Biochemist: The target is an Hpt domain protein from Rhodobacterales, possibly just one domain of it, and the binder is an antibody Fv.

Target sequence: MIDWPRVAELRDEIGVTEFDEVVPLFLQEVEATIADLPLRLHSAPETEAALHSLRGSALNLGFSAFAAICDDYEKTASAGDTAGIDMTLIAGLYEQSREAFLRDLPNQIAA

Starting design: VH: QVQLVQSGAEVKKPGASVKVSCKASGYTFKFFAMHWVRQAPGQGLEWMGYIYPKKGKTKYNEKFKGKATMTSDTSASTAYMELSSLRSDDTAVYYCARNDILITGFEYWGQGTTVTVSS VL: DIVMTQSPSTLSASVGDRVTITCKASQSVYKRIAWYQQKPGKAPKLLISDGFILASGVPSRFSGSGSGTEFTLTISSLQPDDFATYFCQQQFLYLGTFGQGTKLEIK

Predicted complex (target, then binder):
């Protein structure tokens, strides 16, 4: 669900203070993009761009399972197909990833 | 102490515009989204949208796109909401409220700004 | 858009009563629910965050429950200060939709 080695690597690269600022920023961006995604499904290029952005933010947060579904749907949209994109799956997997991340973050990066 | 202090009541004619301010103190203004919520007389609360001051990013409720414009001045720790082409059904109390994406809910609210639109 | 429907619209009760206010979402919002109290002429006050967590300074007679599509706010023993209007709000995916409100009146 969460790539904790990746999260720790990011935190080491940018520093503790910057990490604390960046996490809320990425969460806000991801949620805003998911919320808008249904409005973009009429356009395969817009859907592809949105999913590309979601995948990038997901990888920065270590949301590996969420990033994988975003990658798969990005490829589907790149081929011109948006009818098979399951918004319930995207939104649900995001929320599960967020809950796991926020719950476990103190224990995973302590010390 | 976090405080959100809004500008005073406004009386406007139809077709005019109004700009409501929300001055923040007690926290680092640029790191938290500022939301706007309206409440028409005797009605419930309606979410209008937000501005995230650090990035200047805005998100609007579709109902208010083209009606509301949200801006901020980070150096003054102040958020603004401008309403254009006012109509009588824009008469309401307008609140600013601070969001923390890590929790659900607005813990801090401005006192509200009454905008009255009458001919 | 996620629609939030509160019931009842008006609730009459006496001091000491146990009351429950219900909020229903048109789709799952998980635990991304907040509850507010509002008195006339005042801004709303946050009571419950994340469906269950009492906001700072909120008395323990207030509690929240539910998940997914159905949520309740319970006041275990009404006090005179509790007569007000109550709102639920969902913030799933950062789209802050409110319920229409429940006015709690003295019987």
């Amino acid at each position: 669900m969460i790539d904790w080695p990746r999260v720790a690597e990011l935190r080491d690269e940018i520093g503790v203070t910057e990490f604390d600022e960046v996490v809320p920023l990425f969460l806000q961006e991801v949620e805003a993009t998911i919320a808008d995604l249904p409005l973009r499904l009429h356009s395969a290029p817009e859907t592809e761009a949105a999913l590309h952005s979601l995948r990038g933010s997901a990888l920065n947060l270590g949301f590996s399972a969420f990033a994988a579904i975003c990658d798969d749907y990005e490829k589907t949209a790149s081929a011109g197909d948006t009818a098979g994109i399951d918004m319930t799956l995207i939104a649900g997997l995001y929320e599960q990833s967020r809950e796991a991340f926020l719950r476990d973050l103190p224990n995973q990066i302590a010390a | 102490q976090v405080q959100l202090v809004q500008s005073g009541a406004e009386v406007k004619k139809p077709g005019a515009s109004v700009k409501v301010s929300c001055k923040a103190s007690g926290y680092t203004f640029k790191f938290f989204a500022m939301h706007w919520v309206r409440q028409a007389p005797g009605q419930g609360l309606e979410w209008m949208g937000y501005i995230y001051p650090k990035k200047g990013k805005t998100k609007y409720n579709e109902k208010f796109k083209g009606k509301a414009t949200m801006t901020s001045d980070t150096s003054a720790s102040t958020a603004y909401m401008e309403l254009s082409s006012l109509r009588s059904d824009d008469t309401a109390v307008y609140y600013c409220a601070r969001n923390d994406i890590l929790i659900t809910g607005f813990e801090y609210w401005g006192q509200g700004t009454t905008v009255t639109v009458s001919s | 858009d996620i629609v939030m429907t509160q019931s009842p619209s008006t609730l009459s009760a006496s001091v000491g009563d146990r009351v429950t206010i219900t909020c229903k979402a048109s789709q799952s919002v998980y635990k991304r629910i907040a509850w507010y109290q509002q008195k006339p002429g005042k801004a709303p006050k946050l009571l419950i965050s994340d469906g269950f967590i009492l906001a700072s300074g909120v008395p323990s007679r207030f509690s929240g429950s539910g998940s997914g599509t159905e949520f309740t706010l319970t006041i275990s023993s009404l006090q005179p200060d509790d007569f007000a209007t109550y709102f639920c709000q969902q913030q799933f995916l950062y789209l802050g939709t409110f319920g229409q409100g429940t006015k709690l009146e003295i019987k």

What is the site like?

Structural biologist: It is a helical surface mixing acidic and nonpolar side chains. H: and L: mark the antibody's heavy and light chains, each numbered sequentially, while target residues have no prefix. Every structure here, and every gain, loss or tie, is computed rather than measured.

Biochemist: H:I101 rests on P24 and Q28, its backbone hydrogen-bonding to R98, and L:L93 touches I34. Should I expect H:I101E with L:L93R to leave binding intact, or change it?

Structural biologist: Expect a change for the worse, so the starting design remains our baseline. No reliable pose emerges. Placing charges at nonpolar contacts may be costly, but either mutation could be responsible.

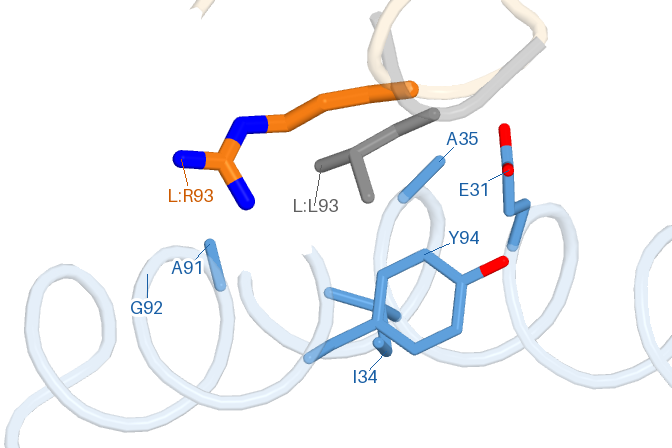
L:L93R is overlaid on the earlier pose near E31, I34 and A35, with the old side chain gray, the new one orange and target residues blue. Each close-up shows one of several predicted models, with close polar atoms joined by dashes; the text goes by what most predictions agree on, which may be fewer bonds.

Biochemist: H:K57 only grazes A32. Is H:K57R likely to harm binding?

Structural biologist: No, it is predicted to help, and becomes the baseline. The pose shifts, and arginine lies against A32 and forms a salt bridge with E29. Its longer reach and broad charged group probably suit that acidic neighbor.

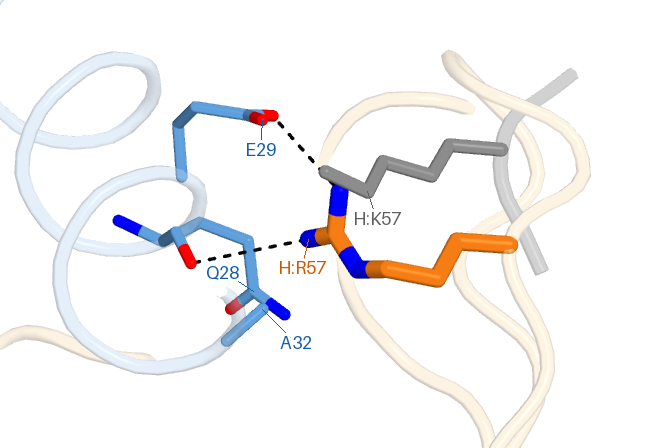
H:K57R is shown with Q28, E29 and A32.

Biochemist: H:F31 now contacts L25, while L:Y94 touches and hydrogen-bonds to Q28. Does H:F31L with L:Y94L impair binding?

Structural biologist: No, predicted binding improves, and both are kept. H:L31 meets E21, and L:L94 fits against Q28, E31 and A32. Elsewhere, H:K55 reaches E29, and hydrogen bonds link L:Y30 to the G92 backbone and the L:L93 backbone to E31. Smaller side chains may let the loops settle closer, though neither mutation can be credited alone.

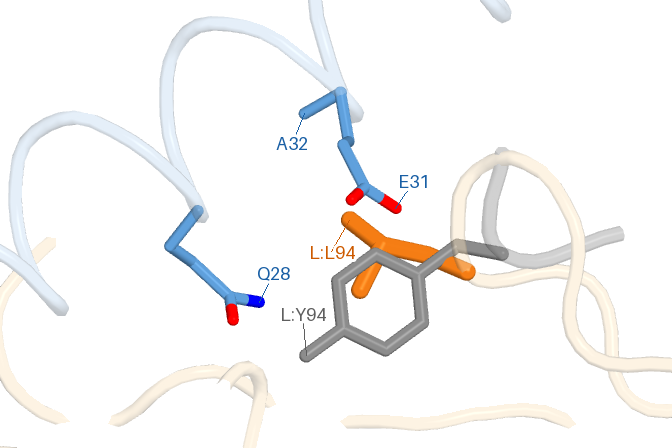
L:Y94L is shown with Q28, E31 and A32.

Biochemist: H:L31 contacts E21, H:Y52 covers L25 and Q28, H:K54 touches L25, and L:K31 brushes E99. How does the H:L31G, H:Y52F, H:K54R, L:K31L mutant stack up against the baseline?

Structural biologist: Behind it, by prediction. H:G31 merely grazes L25, while the other three keep their contacts. The recently gained H:K55 contact and both new hydrogen bonds disappear. Losing the leucine might loosen the fit, but the effects are entangled.

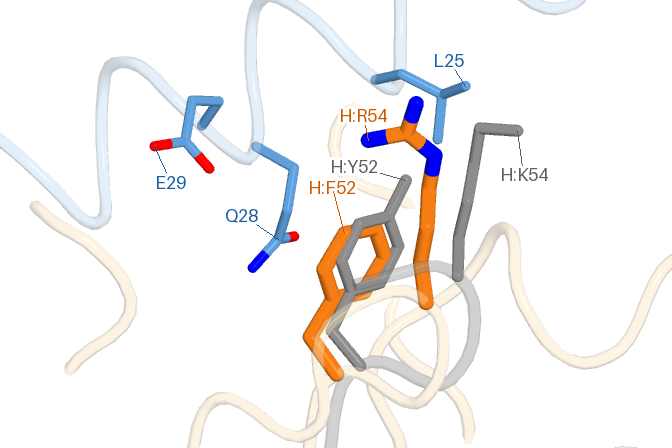
H:Y52F and H:K54R are shown with L25, Q28 and E29.

Biochemist: L:R32 forms salt bridges with E31 and E95, yet sits against the positive R98. Should I expect L:R32E to preserve binding, or change it?

Structural biologist: Change it, much for the worse in the model, which finds no dependable pose. Facing two glutamates with another acid probably costs more than any attraction to R98 repays.

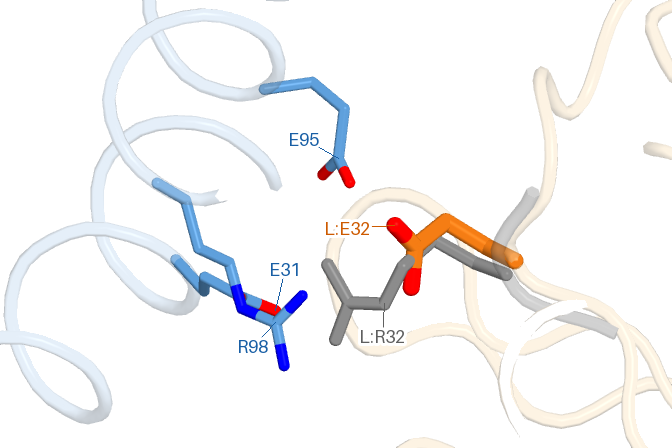
L:R32E is overlaid on the earlier pose beside E31, E95 and R98.

Biochemist: L:V29, in CDR-L1, has no consistent target contact. Is L:V29I likely to be harmful?

Structural biologist: No, it is predicted to be neutral, and valine stays. Isoleucine makes no lasting contact either, so the loop presumably just accommodates the extra carbon.

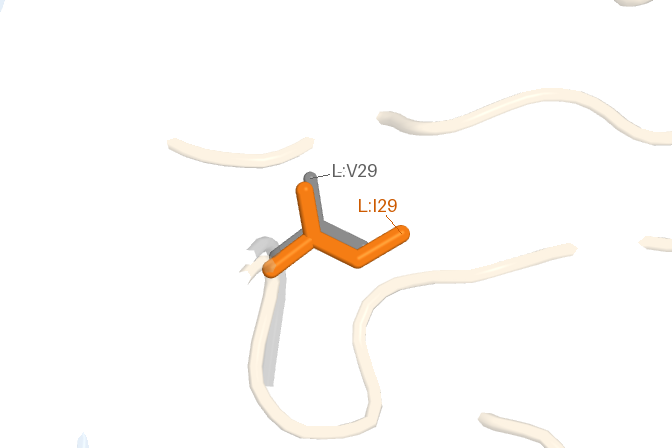
L:V29I is shown with no target residue near enough to draw.

Biochemist: H:L31 touches E21, and L:Y30 lies over G92 and E95, hydrogen-bonding to the G92 backbone. Does H:L31I with L:Y30G impair binding?

Structural biologist: Yes, predicted binding is severely impaired. H:I31 contacts E21 and L25, and H:R57 gains a salt bridge to D36, but L:G30 loses touch with the target. I suspect the missing tyrosine, since glycine at target position 92 leaves a flat patch that a ring can cover.

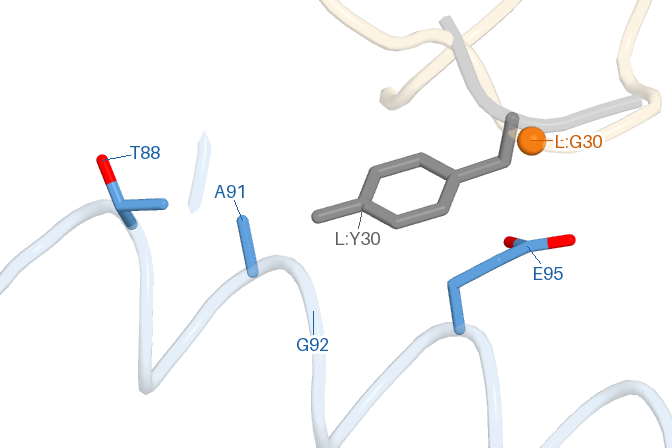
L:Y30G is shown with T88, A91, G92 and E95.

Biochemist: H:K54 touches L25, H:K55 touches E29, and L:Y30 covers G92 and E95. L:L93 nestles among the target's E31, I34, A35 and Y94. How does the H:K54V, H:K55L, L:Y30T, L:L93R mutant compare with the baseline?

Structural biologist: It is predicted to fall far behind, in a different pose. H:L55 meets I14, E18 and V22, while H:V54 only skims L25, L:T30 skims E9, and L:R93 skims D12 and E13. Removing several supports together plausibly undoes the original fit.

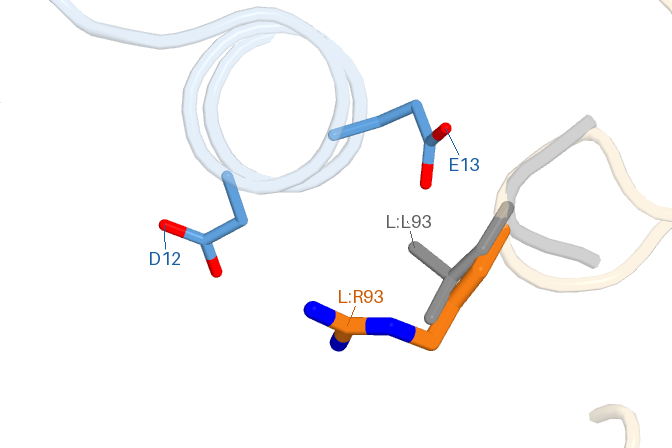
L:L93R is shown near D12 and E13, with the old binder overlaid on the new pose.

Biochemist: Besides occupying that niche, L:L93 hydrogen-bonds to E31 through its backbone. Should I expect L:L93R alone to leave binding intact?

Structural biologist: No, expect a large change for the worse, with no trustworthy pose. This mutation is enough by itself, probably because a long, charged side chain fits poorly against I34 and A35.

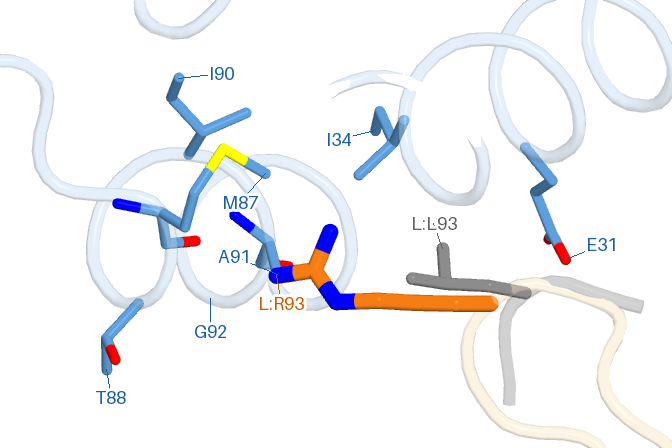
L:L93R is overlaid on the earlier pose near E31, I34, M87 and A91.

Biochemist: H:F32 makes no stable contact, while H:Y52 rests on L25 and Q28. Is H:F32Y with H:Y52N likely to be harmful?

Structural biologist: Yes, the prediction is that it hurts. H:Y32 and H:N52 each just brush Q28. H:K55 leaves E29, although H:L31 gains L25 and H:R57 pairs with D36. Asparagine may be too small and polar to replace the ring over L25.

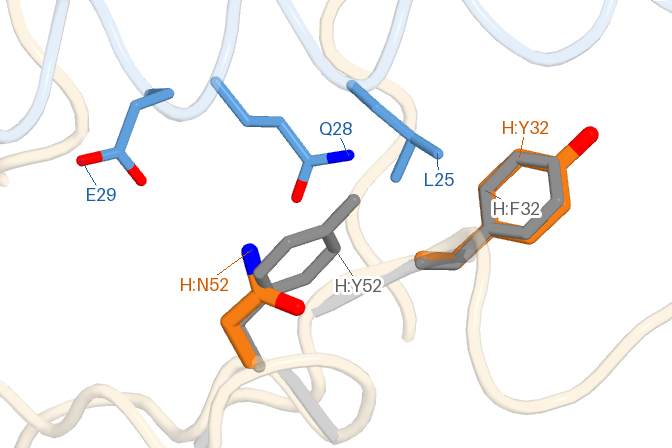
H:Y52N and H:F32Y are shown with L25, Q28 and E29.

Biochemist: H:I103 scarcely reaches R98, and L:L93 sits in its niche by I34 and A35. Does H:I103L with L:L93V impair binding?

Structural biologist: Yes, computed binding drops sharply, and no convincing pose appears. Valine may be too short for the niche, or the altered branching at H:103 may disturb CDR-H3. Even conservative swaps can be expensive.

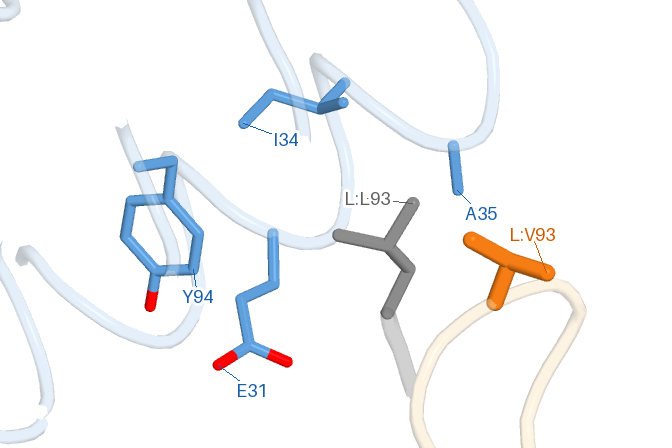
L:L93V is overlaid on the earlier pose with the target's E31, I34, A35 and Y94.

Biochemist: H:F32, L:F52 and L:I53 lack persistent contacts, and L:Q91 grazes E31. How does the H:F32Y, L:F52S, L:I53T, L:Q91S mutant stack up?

Structural biologist: Ahead in predicted binding, so all four join the baseline. None holds onto the target, though the H:L102 backbone gains a hydrogen bond to R98. An indirect effect on loop shape is possible, but their own contacts don't explain the gain.

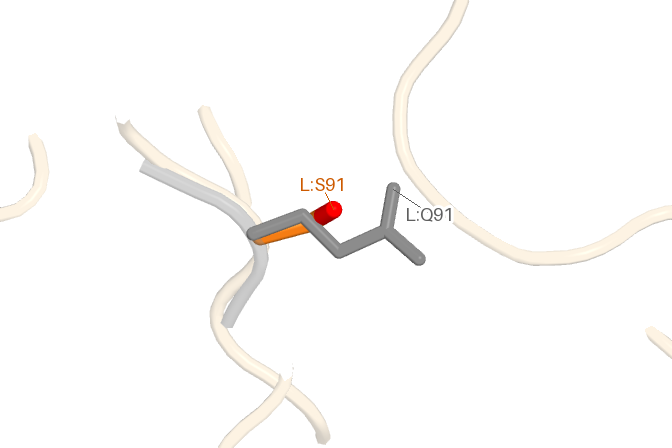
L:Q91S is shown with no target residue close enough to include.

Biochemist: H:A33 lightly touches Q28, and H:Y52 covers L25 and Q28. Should I expect H:A33Y with H:Y52F to leave binding intact, or change it?

Structural biologist: Leave it intact, according to the model, so the baseline stands. H:Y33 presses on Q28, while H:F52 only skims L25 and Q28. H:L31 trades E21 for L25 and a backbone hydrogen bond to Q28, H:K54 leaves L25, and the H:K55 contact with E29 becomes a salt bridge. Gains and losses apparently cancel.

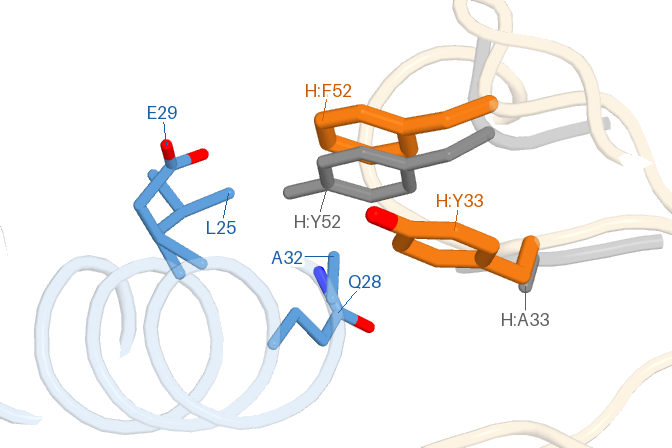
H:Y52F and H:A33Y are shown with L25, Q28, E29 and A32.

Biochemist: H:I101 now sits among P24, L27, Q28 and E31, and L:F92 lies on A91 and E95. Is H:I101N with L:F92W likely to be harmful?

Structural biologist: Yes, it is predicted to be very harmful. H:N101 hydrogen-bonds to Q28 and the P24 backbone but loses L27 and E31. L:W92 keeps only A91, and L:L93 loses its bond to E31, though H:K55 pairs with E29. The new polar bonds seem a poor exchange for close nonpolar packing.

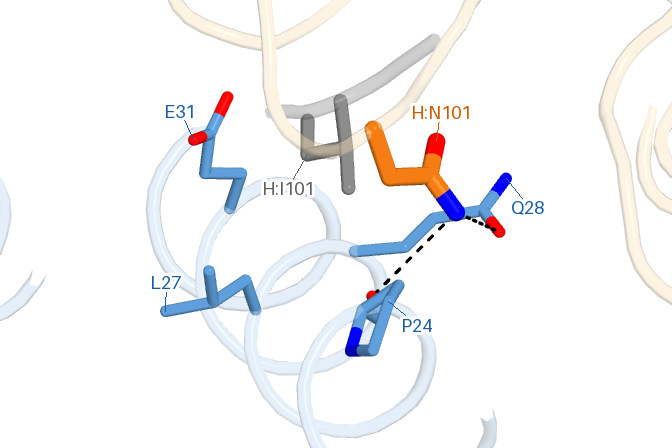
H:I101N is shown with P24, L27, Q28 and E31.

Biochemist: H:Y50 grazes A32, H:I103 grazes R98, L:Y30 covers G92 and E95, and L:L94 contacts Q28, E31 and A32. Does combining H:Y50F, H:I103S, L:Y30N and L:L94I impair binding?

Structural biologist: Yes, modelled binding is far worse. H:F50, H:S103 and L:I94 retain those contacts, but L:N30 loses G92, and H:L102 loses P24 and R98. New backbone hydrogen bonds to Q28 and E31, and a salt bridge from H:R57 to D36, don't compensate. The missing L:Y30 ring or a displaced CDR-H3 could be responsible.

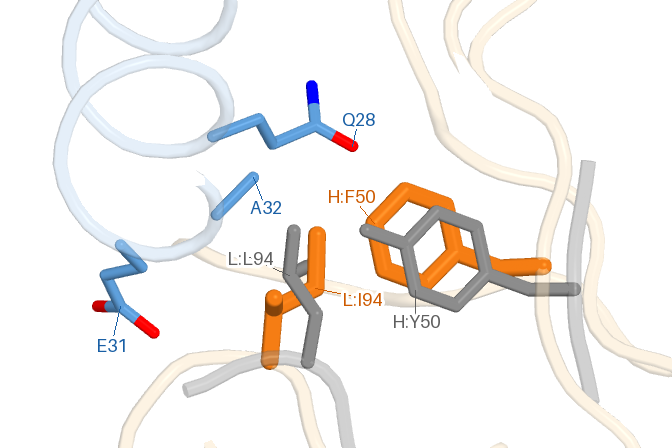
L:L94I and H:Y50F are shown with Q28, E31 and A32.

Biochemist: Which design comes out best overall?

Structural biologist: The one carrying H:F31L, H:F32Y, H:K57R, L:F52S, L:I53T, L:Q91S and L:Y94L. Its predicted binding is far better than the starting design's, and its interface is confidently modelled.

Final design: VH: QVQLVQSGAEVKKPGASVKVSCKASGYTFKLYAMHWVRQAPGQGLEWMGYIYPKKGRTKYNEKFKGKATMTSDTSASTAYMELSSLRSDDTAVYYCARNDILITGFEYWGQGTTVTVSS VL: DIVMTQSPSTLSASVGDRVTITCKASQSVYKRIAWYQQKPGKAPKLLISDGSTLASGVPSRFSGSGSGTEFTLTISSLQPDDFATYFCQQSFLLLGTFGQGTKLEIK

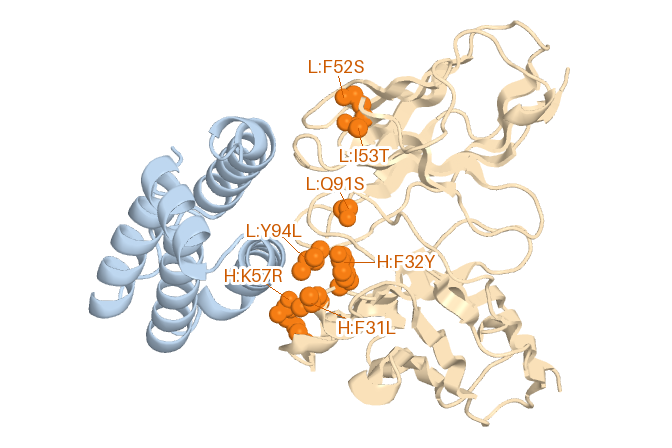
The final complex shows the target in pale blue and the binder in pale orange, with side chains that differ from the start as orange spheres.

Biochemist: So what does this target want from a binder?

Structural biologist: The predictions favor a snug nonpolar center, with H:I101 and H:L102 around P24, and leucines at L:93 and L:94 along the helix from Q28 to A35. They favor positive partners for the acids: L:R32 for E31 and E95, H:R57 for E29, and H:K59 for D36, though that lysine is never varied. Rings seem useful at L:Y30 over G92, L:F92 over A91, and H:Y52 over L25, but that evidence comes from combined mutations.

The clearest things to avoid are an acid at L:32 and arginine at L:93. The predictions also disfavor every mutant that shrinks L:Y30 or makes H:I101 polar, even when new hydrogen bonds or salt bridges appear.